# A nanobody against a Planctomycetota HPt domain

A tyrosine, set on a helix just after a pair of glycines, marked the binding site on this HPt domain-containing protein from Planctomycetota. Around it lay leucines, a phenylalanine and a scattering of charged side chains. All structures here were computed, and every outcome reflects a prediction rather than a measured affinity.

Target: MGQAAGRVSATRAAEHGVVRRREWNSMTQTQSDVLVSELAADPDLRDLVELFVQELPKRVVALQAALAKRDYLTMARLSHQLKGSAGGYGFPRISDAAKVLETIVKSRGSDADMEASLNQLADLCAKARATSD

Starting nanobody: QVQLVESGGGLVQAGGTLKLSCAASGSKFPFNPMAWYRQAPGKQRELVASISSYGFTLYADSVKGRFTISKDNAENTLYLRMNSLKPEDTAVYYCKAVRITPDGTLIYWGQGTQVTVSS

Modelled complex:
């Protein structure tokens, strides 16, 4: 079974400027505009990724509402689901941000720390795109 | 070697309920995500619902509130419970399984099961 017949290779440059200096860190400017799924090149997965991207704002709103109500059990559950799922739709950075939020919630961190972490997660989710148009 | 076998389709009256199953065999590794698609006569195959191995579910707008996707990871079986069926749900329903590896993405399709909803 060749790559074209039943398999689509997903190759990514994982380490832009590996072990790089402060100048390399400033390259986050390109990534701050949009966050394209690592699966974007696979037309057979595009509809799955698009559906995931469409759902993200609703999950962020649900997390924000849970924080406002101090419903930490719901926050832990929702952040856990995003942590475990986002990578499978090609968004490892969203998965990582959800892990940070889940950790703060489960360790009984402050509401201010939860809000800061949730804002970071929300920013990534708002930038998420299924394609690199 | 990997085989997806759908079952549970049939003829049902509008308002009825069906439960589809998709048994996956021939893989040592779990699939993530798995999904249901459908294709009505003369139309393109469309995504209906998907589920991750972590239980994160997604639904097309046309089926939200009526369909429930679920998965038994121990049996490697995907389900779709369809309530409040409408004639426009008439289609061949297909199971899709995805496995993402460092070398690429493996995609498998079942052969489909017919669902016919009469008015």
């Amino acid at each position: 079974m060749g790559q074209a017949a039943g398999r689509v290779s997903a190759t990514r440059a994982a380490e832009h400027g590996v072990v790089r200096r402060r100048e390399w860190n400033s390259m986050t400017q390109t990534q701050s505009d949009v966050l394209v799924s690592e699966l974007a090149a696979d037309p057979d997965l595009r509809d799955l990724v698009e559906l995931f991207v469409q759902e993200l704002p609703k999950r962020v709103v649900a997390l924000q509402a849970a924080l406002a109500k101090r419903d930490y059990l719901t926050m832990a559950r929702l952040s856990h689901q995003l942590k475990g799922s986002a990578g499978g739709y090609g968004f490892p950075r969203i998965s990582d941000a959800a892990k940070v939020l889940e950790t703060i919630v489960k360790s009984r961190g402050s509401d201010a720390d939860m809000e800061a972490s949730l804002n970071q997660l929300a920013d990534l989710c708002a930038k998420a795109r299924a394609t690199s148009d | 070697q990997v085989q997806l076998v759908e079952s549970g389709g049939g003829l049902v009256q509008a308002g009825g309920t069906l439960k589809l199953s998709c048994a996956a065999s021939g893989s040592k590794f779990p699939f993530n995500p798995m999904a249901w698609y459908r294709q009505a006569p003369g139309k393109q195959r469309e995504l209906v619902a998907s589920i991750s191995s972590y239980g994160f579910t997604l639904y097309a707008d046309s089926v939200k509130g009526r369909f429930t996707i679920s998965k038994d990871n121990a049996e490697n079986t995907l389900y779709l419970r369809m309530n409040s069926l409408k004639p426009e749900d008439t289609a061949v329903y297909y199971c899709k399984a995805v496995r993402i590896t460092p070398d690429g993405t493996l995609i498998y399709w079942g052969q489909g099961t017919q669902v016919t909803v009469s008015s």

Both chains are numbered sequentially, not by an antibody scheme. Each variant was compared with the working design, the best so far.

## Y54->F + F56->H

In the binder's CDR2, Y54 rested on target G84, while F56 nestled among F52, E55, R59, Q81, L82 and S85. With both replaced, the modelled interaction became far weaker.

F54 touched H80 and G84. H56 hydrogen-bonded to R59 but left F52 and L82, and the shifted binder lost its hydrogen bonds from S52 and T57. A polar imidazole probably suited this partly oily pocket poorly, though the edits were not separated.

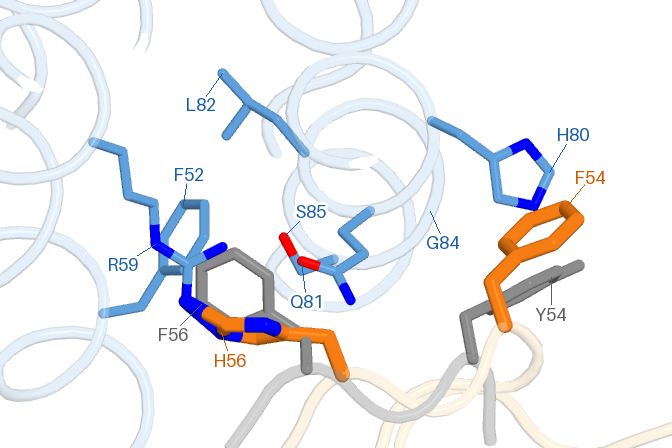
Y54->F + F56->H near target F52, R59, H80 and G84, with old side chains gray, new ones orange and target residues blue. Only one of the repeated predictions is pictured each time, with dashes for its possible hydrogen bonds; the discussion ignores those that don't recur across predictions.

## F56->A

This edit cut the ring that lay against target F52 and L82 down to a methyl group. The variant scored far below the working design.

No reliable pose emerged. Alanine presumably left the pocket unfilled.

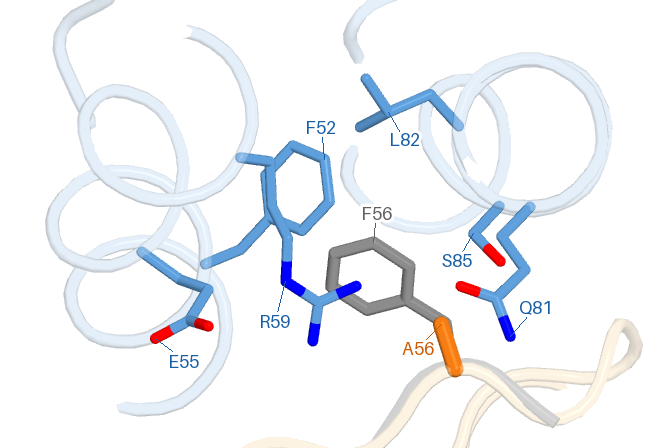
F56->A laid onto the earlier pose, near target F52, R59 and L82.

## S50->K + F56->Y

Binder S50, also in CDR2, hydrogen-bonded to target Y89, and F56 still occupied its pocket. The pair of edits was predicted to bind far more weakly.

The placement was too uncertain to read contacts from. A long, charged lysine could have crowded Y89, or the added hydroxyl could have fitted the pocket badly.

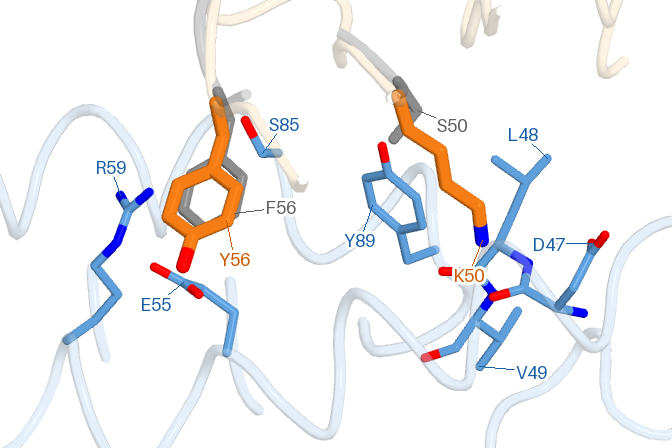
S50->K + F56->Y laid onto the earlier pose, near target R59, S85 and Y89.

## F56->M

Methionine replaced the ring between target F52, R59 and L82. The modelled interaction grew far stronger, and this became the working design.

M56 kept the old contacts except Q81. In CDR1, N32 gained a hydrogen bond to the backbone of target G84, and P33 reached G88. A flexible, nonpolar chain may have filled the pocket while letting the binder settle better than a rigid ring allowed.

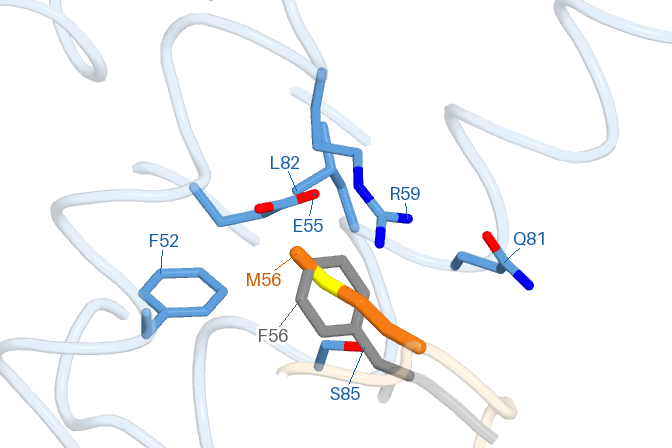
F56->M among target F52, E55, R59, L82 and S85.

## N32->G + I107->P

Binder N32 held its new bond to G84, and I107 in CDR3 leaned on target L45. By the score, the variant was inferior.

G32 made no lasting contact and P107 only grazed D44. Although binder T105 gained a hydrogen bond to D42, P33, M56 and K96 each lost some packing. Either edit could have been responsible.

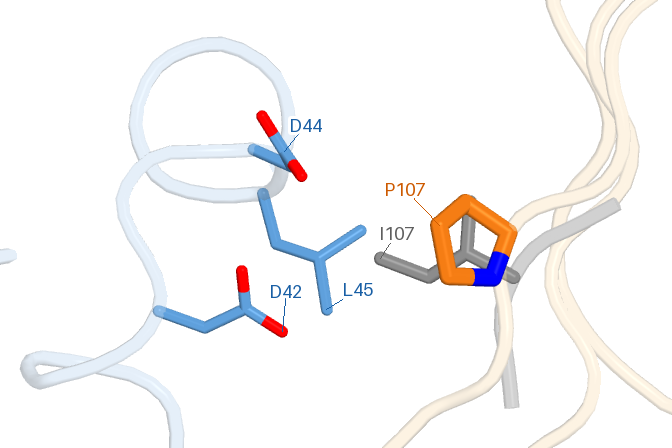
I107->P beside target D42, D44 and L45.

## Y59->S

Binder Y59 in CDR2 only brushed target L51. With serine there, the nanobody was predicted to bind far worse.

S59 brushed L51 too, so the contacts did not explain the loss. The ring may have supported the binder's own structure.

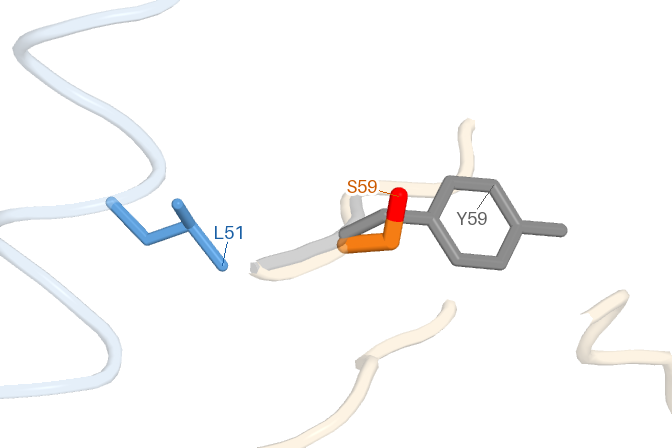
Y59->S near target L51, with the old binder laid onto the new pose.

## I100->R

I100 in CDR3 lay against target L39 and G88. The arginine variant was predicted to bind more tightly and was carried forward.

R100 kept both contacts, adding a salt bridge with E38 and a hydrogen bond to the backbone of G87. Its hydrocarbon stem apparently stood in for isoleucine while its charged tip reached polar partners.

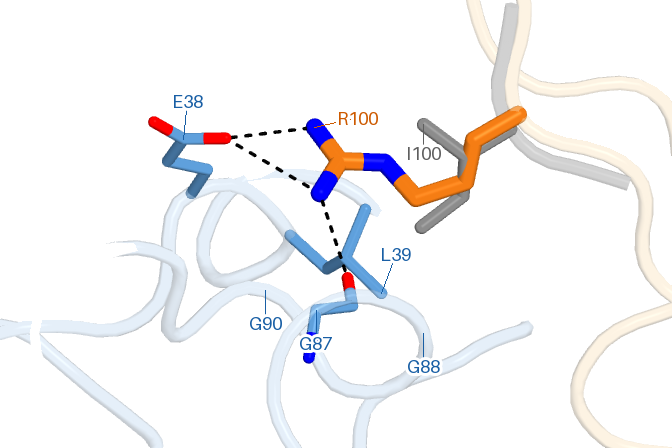
I100->R among target E38, L39, G87 and G88.

## G55->N + L58->R

In CDR2, G55 scarcely met target Q81, whereas L58 covered L51, F52, E55 and Y89. Together these edits scored far below the working design.

The prediction settled on no dependable pose. A charge on this largely nonpolar patch was a plausible cause, but the asparagine could not be excluded.

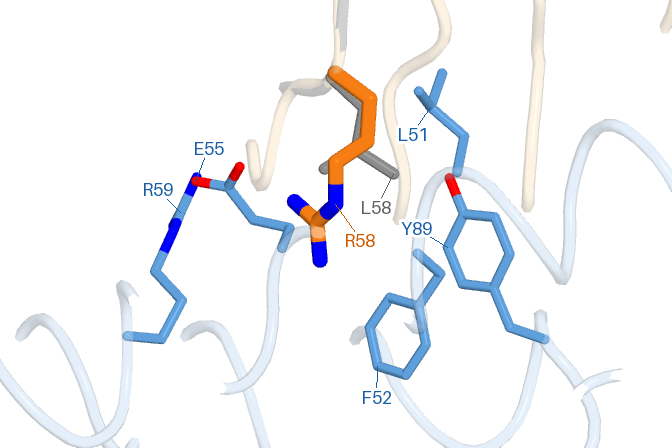
L58->R laid onto the earlier pose, near target L51, F52, E55, R59 and Y89.

## L58->A

Here the leucine over target L51, F52, E55 and Y89 was shortened on its own. Predicted binding stayed about level, and leucine was retained.

A58 touched only L51 and E55. The pose shifted, and the backbones of binder Y54 and G55 hydrogen-bonded to Q81, perhaps offsetting the lost packing.

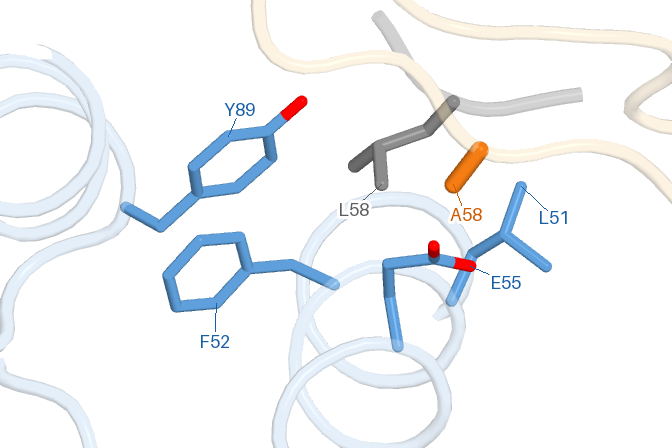
L58->A near target L51, F52, E55 and Y89.

## I51->V

Binder I51 in CDR2 made only glancing contact with target Y89. Valine scored about the same and was not adopted.

V51 was equally peripheral, which likely made the missing carbon unimportant, although binder P33 slipped off G88.

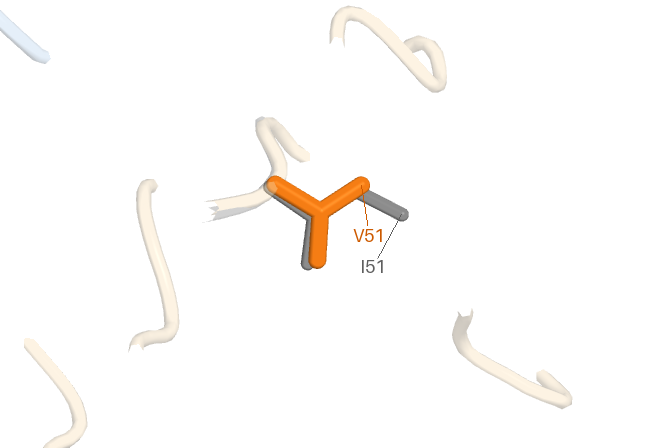
I51->V, with no target residue close enough to be drawn.

## L58->E

Glutamate replaced the leucine on the target's L51, F52, E55 and Y89 patch. The modelled interaction was far weaker.

E58 formed a salt bridge with R59, and binder K64 formed one with E55. However, E58 left Y89 and sat close to the like-charged E55. Since alanine was tolerated, repulsion and the cost of burying a charge seemed likelier causes than lost packing.

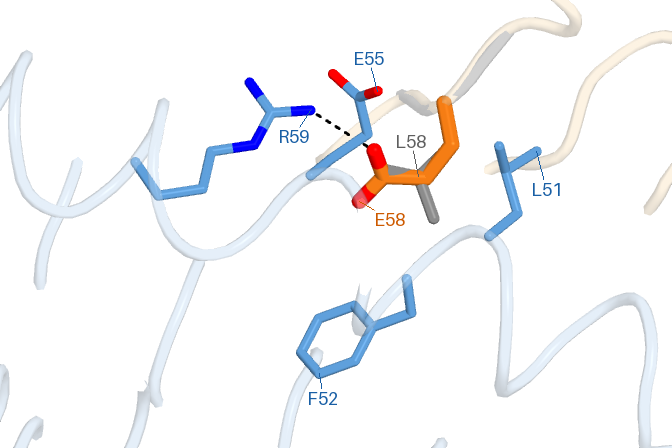
L58->E near target L51, F52, E55 and R59, with the old binder laid onto the new pose.

## P33->I + G55->D

Binder P33 touched target L48, G88 and Y89, while G55 lay at the fringe of Q81. The variant scored above the working design and replaced it.

I33 packed against L48 and Y89, and the backbone of D55 hydrogen-bonded to Q81, though N32 lost its bond to G84. Better nonpolar fit or the new bond may have helped, but neither edit was tested alone.

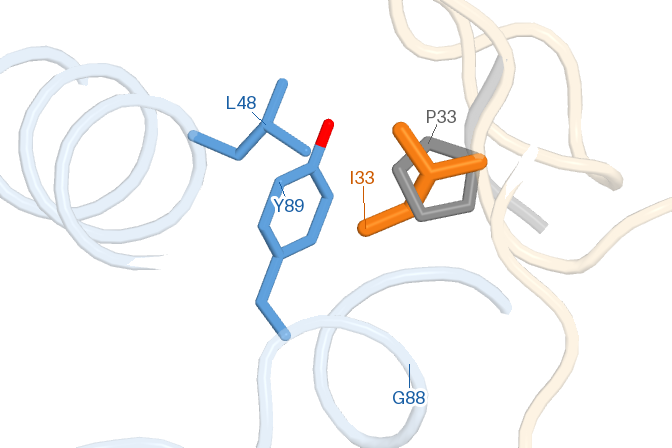
P33->I near target L48, G88 and Y89, with the old binder laid onto the new pose.

## T57->S + L58->Y

Binder T57 bonded through its backbone to target R59, next to L58 on its nonpolar patch. This combination was predicted to bind worse.

S57 kept the bond, Y58 met the same residues as leucine, and binder Y54 gained contact with Q81. The contacts offered no clear reason for the decline.

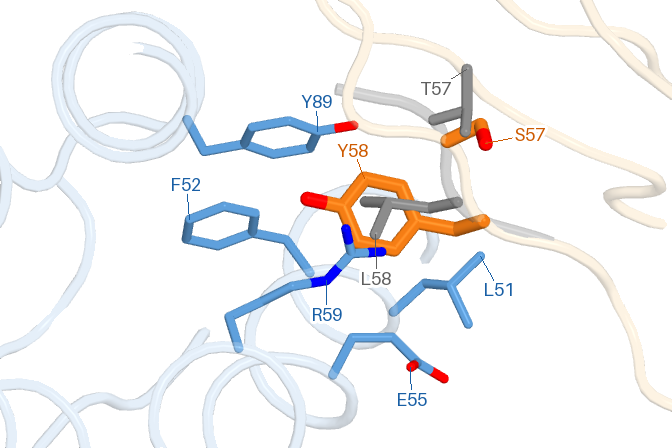
T57->S + L58->Y near target L51, F52, E55, R59 and Y89.

## I33->L

Binder I33, against target L48 and Y89, was exchanged for its isomer. The predicted interaction hardly changed, and isoleucine stayed.

L33 traded L48 for G88 while holding Y89, suggesting that either branching pattern fitted.

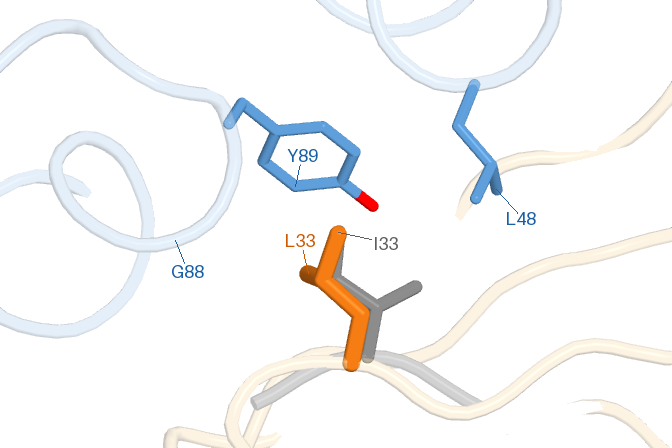
I33->L beside target L48, G88 and Y89.

## I107->D

Binder I107 packed on target L45 and shared a backbone hydrogen bond with R7. Aspartate scored roughly level, leaving the working design unchanged.

D107 lost both contacts and approached the like-charged D44. Binder Y54 meanwhile gained packing and a backbone hydrogen bond with Q81, which may have compensated.

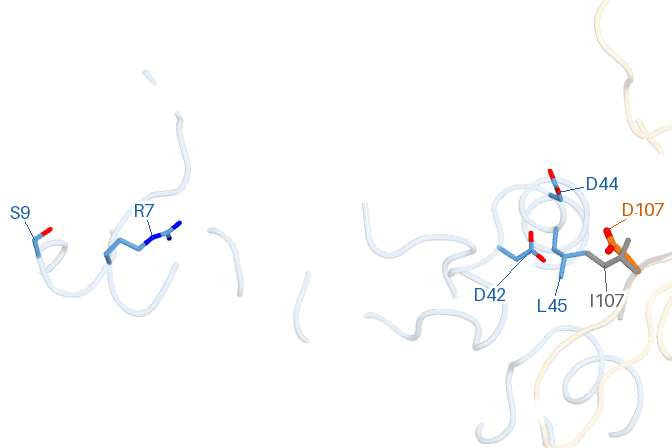
I107->D near target R7, D42, D44 and L45.

## What the target wants

The best design carried P33->I + G55->D + F56->M + I100->R. It had a confidently modelled interface and was predicted to bind far better than the starting nanobody.

Final nanobody: QVQLVESGGGLVQAGGTLKLSCAASGSKFPFNIMAWYRQAPGKQRELVASISSYDMTLYADSVKGRFTISKDNAENTLYLRMNSLKPEDTAVYYCKAVRRTPDGTLIYWGQGTQVTVSS

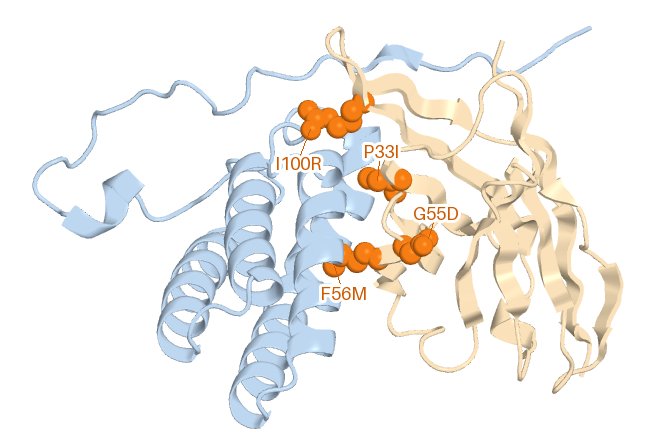
The final complex, with the target pale blue, the binder pale orange and the side chains changed from the start as orange spheres.

The predictions favored a CDR2 built around a long, flexible, nonpolar residue at binder position 56, against target F52 and L82. At 58 they favored an uncharged aliphatic residue, leucine or alanine. Position 100 benefited from arginine, which could both pack on target L39 and pair with E38. Isoleucine or leucine served at 33, against target Y89, in the company of D55. Hydrogen bonds from binder Y37, S50 and S52 to target D47, Y89 and S85 completed the modelled interface, while positions 51 and 107 each tolerated a substitution.

The predictions argued against alanine at binder position 56, glutamate at 58 and serine in place of Y59. Polar rings at 56, lysine at 50, arginine or tyrosine at 58, and glycine at 32 or proline at 107 were also suspect, although each was tried only alongside another edit.